Shaping a helical minibinder against RecX

A phenylalanine on a helix of the target offers an aromatic ring amid charged side chains, and it is the landmark of this site. The target is the regulatory protein RecX from Erythrobacteraceae, and the binder is an 83-residue miniprotein. Every structure and outcome here comes from prediction, and nothing has been measured.

Target sequence: MRKIRERGVAEGEELDPAAVVERLIELKYVDDEAYAMSKAGGLLRKGYGARRVEQALRADGIDEGLRGDLTPSEVETRRAVILLARKRRFGPFGDALPDGLEGHKKREKQIAAIVRAGHGFDAARTVVEANSEEELDEWLIDAQEAER

Starting binder: PSPEEAFLPLLKSVRSLNELALSLLENEPEEKEKWEQKYAAFIEEVFKDDVEDMDYEKQSKMAEDFYAELQKAAIEAAKRAGQ

Predicted complex (target, then binder):
């Protein structure tokens, strides 16, 4: 919470205690909302998913109502998981994986890493097992069109 | 087949059962998230060793145990969805 600068209460005017309390409440809500929006956006830009956003905001004491309002959309979620895969060179963003157990291990570990970053299993599978970057572009467009 | 030869088919069966279980949990988001995290943890543990160093009997047992857990979860989820 931002420290509220004390103003000249002693300048001969009596403050209404209820008005002061109301003002402090307004400042706290603004601080929490601005902070939470910034934190959620930052986590998404790093490739974290909705589960990690929720965990981080809860740990910071953001109330349930505000956390619900800041739940990432499907578009935001798909954009974040594609970004994570690009940064980590997962799926179509990395080298082709061999057949057999070694390739299976690497695909599953990529999926697990994406799930641990706060994304759902279906999104992780979609990204890791996509045949091309273009397939993921279409997947993102599908979500954008569904919002219309 | 040896444990090594049977391992990949077993892991593919675990993946298929996980997908079925998660599909049955679509209307139970907290339970779905629990099993998503359990699957990720299973993958990290079952593949903690390099493929050439892995104890296939031990890791196969681990996979069989997780398969049994998933099967129970899928059955219970199917029962709830049918009610």

That phenylalanine is F121. The binder's first two helices meet it and extend along the target helix bearing L101, H104, K105 and E108. Residues numbered 100 or above always belong to the target, and lower numbers are the binder's unless stated otherwise. Each mutant is made from the reference, the best design so far, and compared with it.

The first mutant is L8A, and the modelled interface improves greatly. In helix 1, the leucine lies against G100, L101 and H104, whereas alanine only grazes L101. Elsewhere, Y39 loses its packing against E108. A gain from fewer contacts suggests that the leucine crowds this end of the site. L8A becomes the reference.

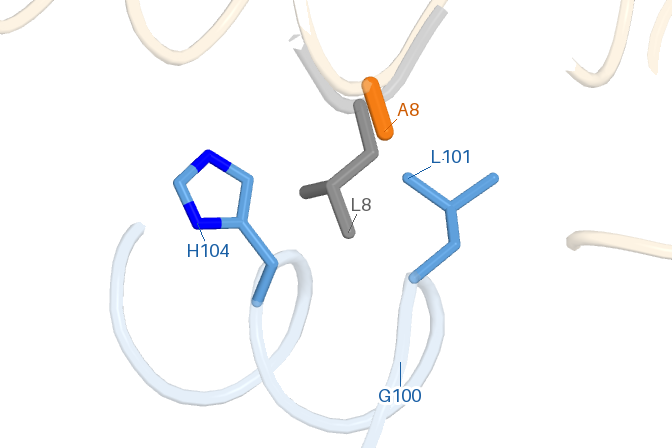
L8A beside target G100, L101 and H104, with the old side chain gray, the new one orange and target residues blue. Here and below, any dashes link polar atoms that lie close in one sampled model; the text goes by what most predictions agree on, which may be fewer bonds.

With E19I+D50E, the modelled interface deteriorates sharply, and no reliable binding mode is predicted. E19 in helix 1 rests against F121 and forms a salt bridge with R125, while loop residue D50 only brushes K105. Isoleucine cannot pair with arginine, which makes it the likelier cause, although the two changes are not separated.

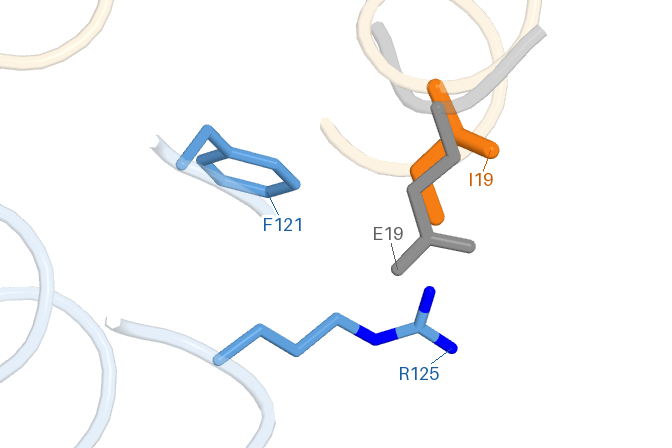
E19I with target F121 and R125.

E19R alone also makes the modelled interface much worse, again without a dependable placement. It removes the salt bridge and would bring a positive charge toward R125. Both replacements at 19 give up the carboxylate, so I infer that the acid matters.

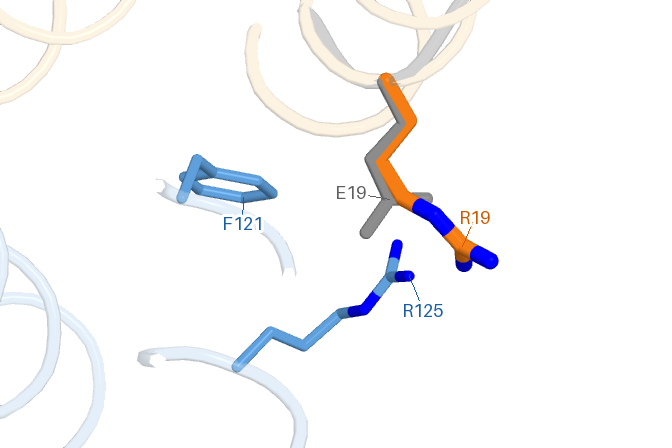
E19R laid onto the reference pose, with target F121 and R125.

For E44R+F47G the deterioration is severe, and the model cannot settle on a complex. In helix 2 of the reference, E44 lies against R116, and F47 spreads over L101, K105, E108 and K109. Arginine could repel R116, while glycine removes the ring and tends to loosen a helix. Either could be responsible.

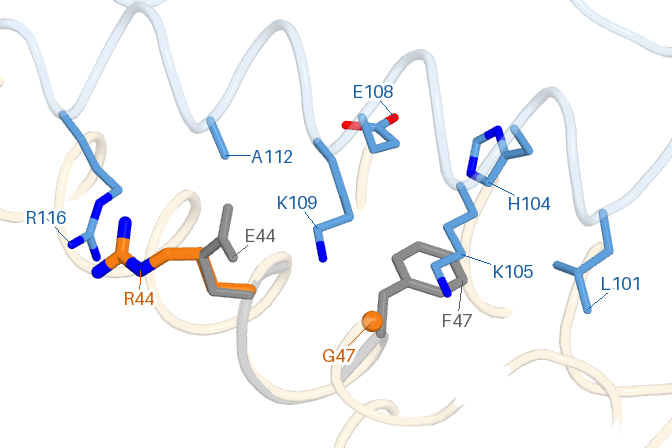
E44R+F47G laid onto the reference pose, with target L101, H104, K105, E108, K109, A112 and R116.

E36M+V51W causes a large deterioration and leaves the predicted placement uncertain. E36 in helix 2 sits against G120 and F121 and accepts a hydrogen bond from the F121 backbone, a job methionine does poorly. The binder's V51, in a loop, nestles against L101 and E102, where tryptophan may not fit.

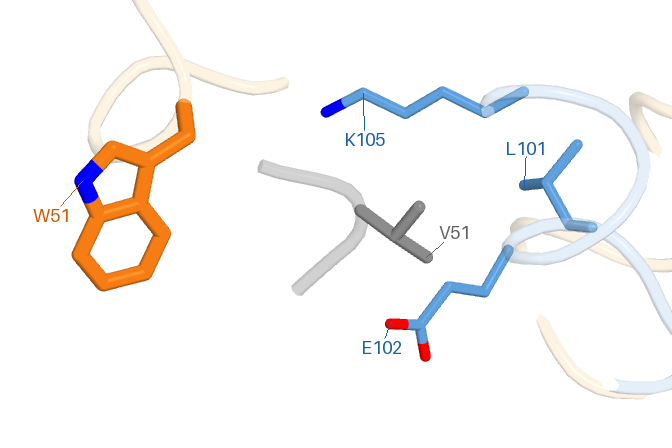
V51W laid onto the reference pose, with target L101, E102 and K105.

With N18F+F47Y, the modelled interface improves. N18 in helix 1 hardly reaches F121, but phenylalanine lies against it. Y47 keeps the old ring's contacts and adds packing and a hydrogen bond with H104. E33 and E36 also gain salt bridges to target R51, as Q37 loses contact with it. Either change could supply the benefit, and both join L8A in the reference.

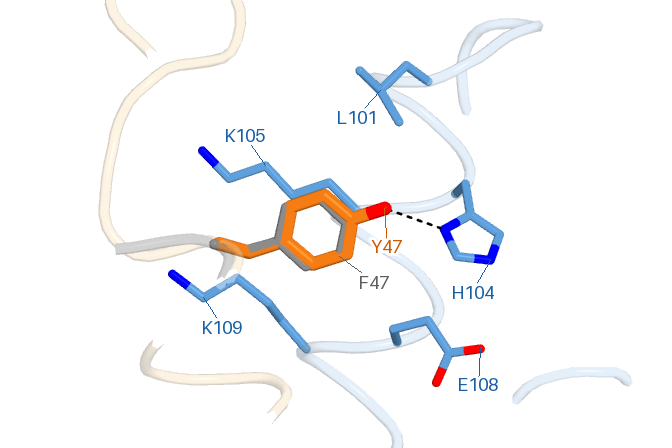
F47Y with target L101, H104, K105, E108 and K109.

D49L makes the modelled interface worse. This loop residue hydrogen-bonds to K105 through its backbone, and leucine preserves that bond. D50 gains a salt bridge to K105 and Q37 touches target R51, but E33 leaves that arginine and L11 leaves H104. The local contacts do not explain the loss, though aspartate may help shape the loop.

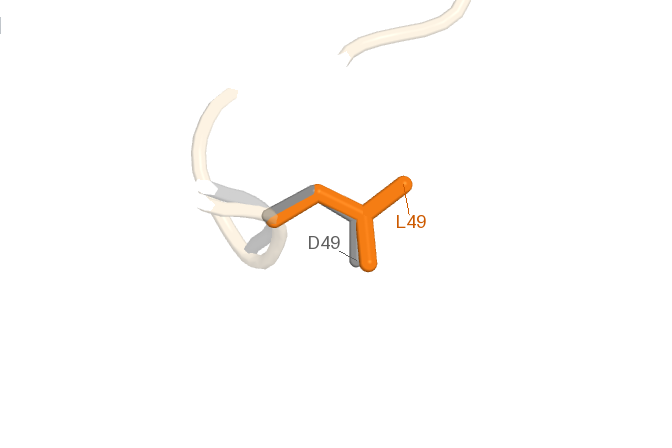
Close-up of D49L, with no target residue near enough to draw.

On making F18A+Y47A, the modelled interface deteriorates heavily. A18 has no consistent target contact, and A47 retains only K105 and K109. Neighboring loop contacts go too, from D49 to K105 and from binder V51 to L101. New contacts from E4 and A8 to L101 do not compensate. Side-chain surface seems important at one or both positions.

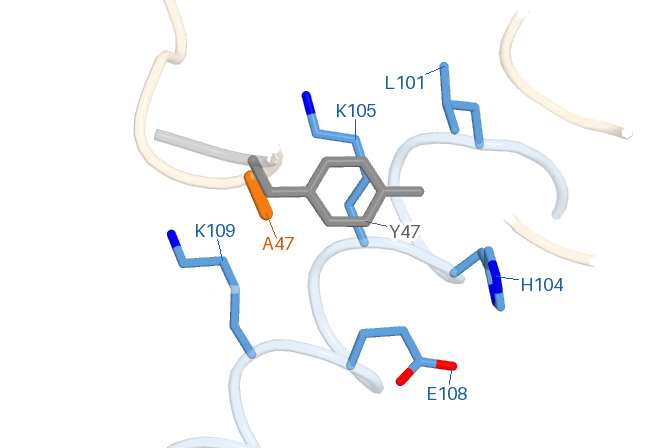
Y47A with target L101, H104, K105, E108 and K109.

E33D leaves the modelled interface about the same. E33 in helix 2 lies along target R51 and pairs with its charge. The shorter aspartate scarcely reaches it, while Q37 moves into contact. This salt bridge appears dispensable.

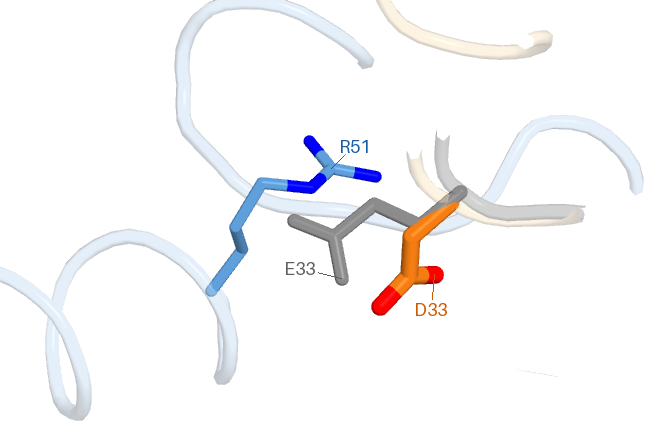
E33D with target R51.

E33M makes no appreciable difference either. Methionine keeps the contact with target R51 but has no charge to pair with it. Together with the aspartate result, this suggests a tolerant edge position, and E33 stays.

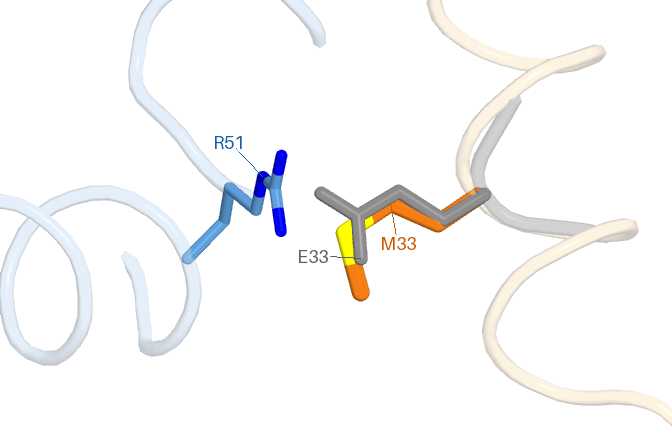
E33M with target R51.

With Q37V, the modelled interface holds level. The glutamine in helix 2 just brushes V115, whereas valine rests against target R51. Both E33 and E36 lose their salt bridges to that arginine, so those pairings seem either minor or offset by the new contact. The reference keeps Q37.

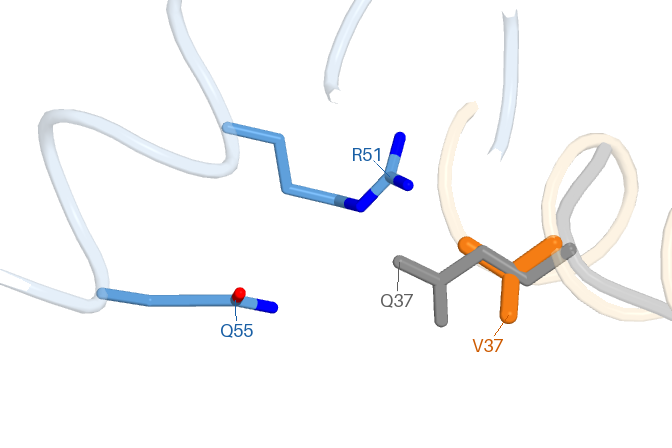
Q37V with target R51 and Q55.

R15Q brings a steep deterioration in the modelled interface. From helix 1, the arginine bridges E108 and E129 and lies against F121. Glutamine manages only a hydrogen bond to E108, and both L11 and Y47 lose H104. A long, positive side chain apparently suits this acidic spot and helps seat the neighboring contacts.

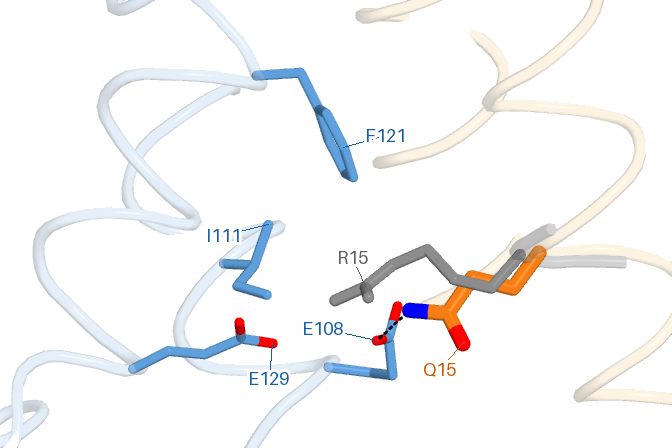
R15Q with target E108, I111, F121 and E129.

The modelled interface is essentially unchanged by K12S+E33Y. K12 in helix 1 only skims H104, and serine makes no lasting contact. Y33 lies against target R51 and hydrogen-bonds to target Q55, while P29 and E30 also engage the arginine. These gains may balance the loss of L11's contact with H104, Y47's hydrogen bond and E36's salt bridge. Neither change is kept.

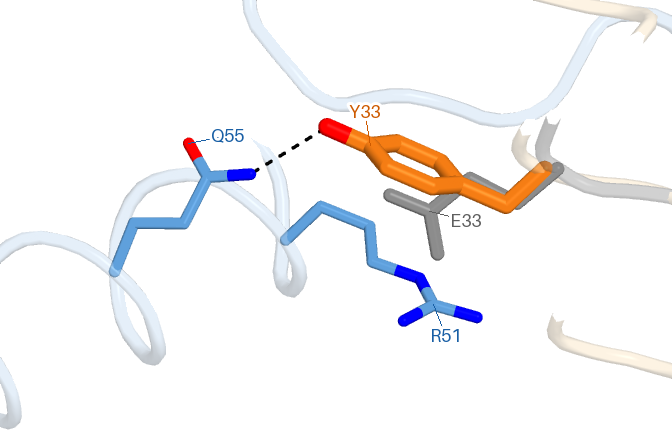
E33Y with target R51 and Q55.

Under Y39H+I43M, the modelled interface deteriorates badly, with no trustworthy arrangement predicted. In helix 2, Y39 hydrogen-bonds to E108 and touches F121, and I43 fits against E108, K109 and A112. Histidine may be too short to make the same bond, and flexible methionine may fill the space less well than isoleucine. Their separate effects are unknown.

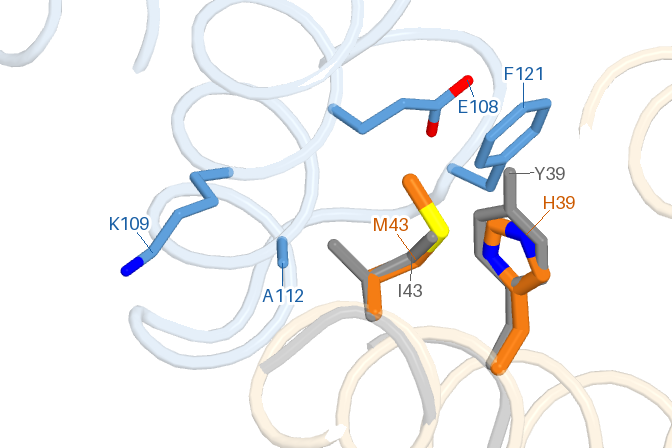
Y39H+I43M laid onto the reference pose, with target E108, K109, A112 and F121.

F18L+Y56F gives a modelled interface on a par with the reference. Leucine still meets F121, phenylalanine in helix 3 still meets L101, and R15 gains a contact with R125. Neither the ring at 18 nor the hydroxyl at 56 seems essential so long as nonpolar contact remains. The reference is retained.

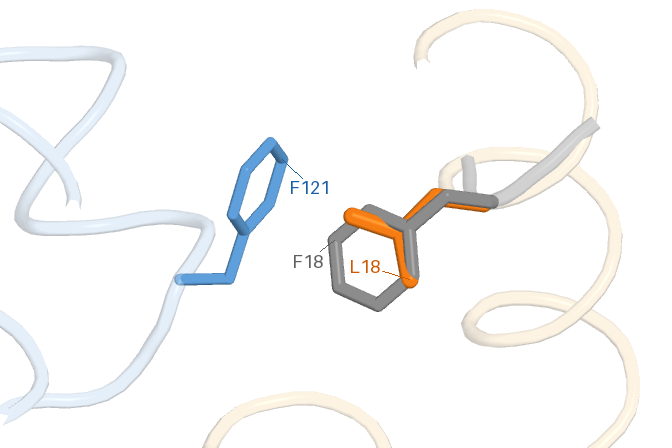
F18L with target F121.

L11F makes the modelled interface deteriorate markedly. Both side chains reach from helix 1 to H104, but with phenylalanine present, Y47 loses L101. The larger, rigid ring may disturb how the helices sit together against the target, although the contact changes look small for so large an effect.

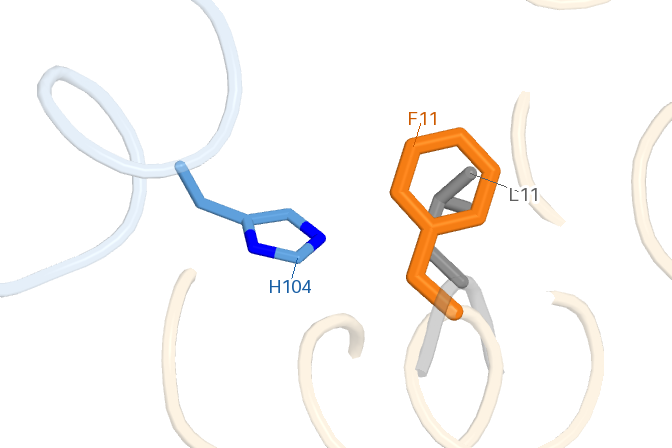
L11F with target H104.

With E44Y+Y47Q, the modelled interface is far worse. Position 44 is marginal both before and after, with tyrosine only grazing R116. Q47 touches K105 and hydrogen-bonds to its backbone, but gives up L101, H104, E108 and K109. I43 also loses K109, and D49 its bond to K105. The missing ring at 47 is the likelier cause, though it is not tested alone.

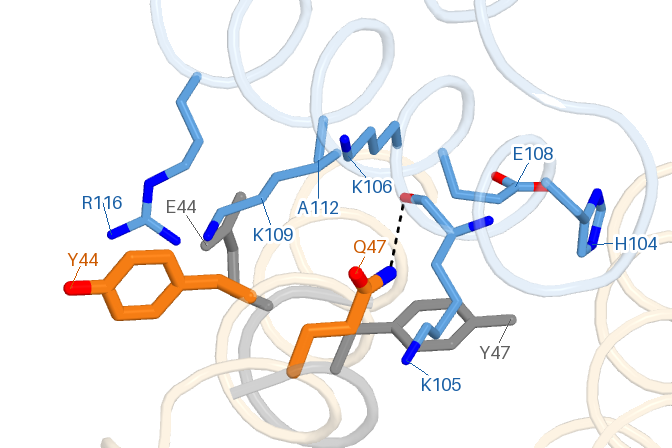
E44Y+Y47Q with target H104, K105, K106, E108, K109, A112 and R116.

A8F+L22F causes the modelled interface to deteriorate. F8 restores the contacts with G100, L101 and H104 that leucine once made, and F22 in helix 1 meets F121 as L22 does. L11 loses H104 and K32 loses its salt bridge to D122, while D50 gains one to K105. This fits the idea of crowding at 8, but F22 may contribute.

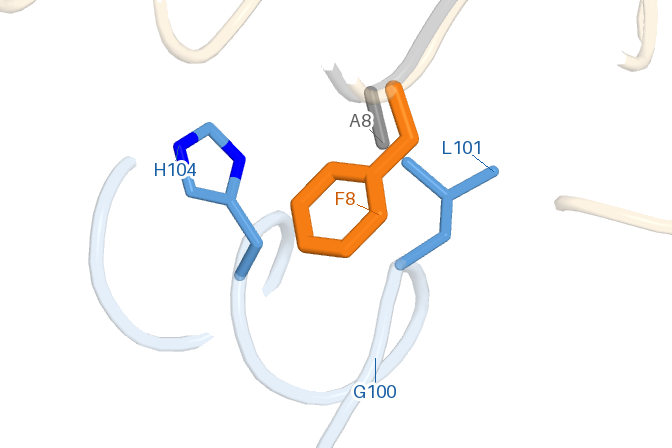
A8F with target G100, L101 and H104.

The best design overall is therefore L8A+N18F+F47Y. Its modelled interface is confidently predicted and much improved over the start.

Final binder: PSPEEAFAPLLKSVRSLFELALSLLENEPEEKEKWEQKYAAFIEEVYKDDVEDMDYEKQSKMAEDFYAELQKAAIEAAKRAGQ

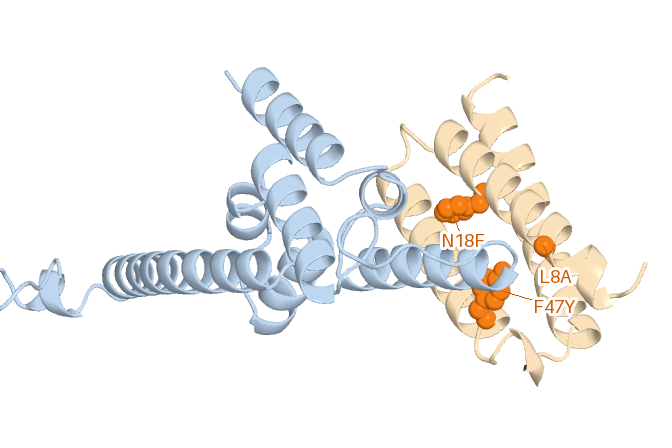
The whole final complex, with the target pale blue, the binder pale orange and side chains that differ from the start as orange spheres.

Around F121, the predictions favor nonpolar cover from phenylalanine or leucine at 18 and leucine at 22, framed by complementary charges. R15 should face E108 and E129, and E19 should face R125. Single changes support both of those charges. E36, bonded to the F121 backbone, and Y39, bonded to E108, also look worth keeping, though each is only changed in a pair.

Along the stretch from L101 to A112, the models favor I43 and a broad aromatic ring at 47, with tyrosine able to hydrogen-bond to H104. They prefer alanine at 8, leucine at 11 and aspartate at 49, and retain a compact valine at binder position 51. Positions 33 and 37, near target R51, leave room for variation, and 56 appears to accept tyrosine or phenylalanine. The things to avoid, on these predictions, are extra bulk at 8 or 11, loss of the charge at 15 or 19, and removal of the ring at 47.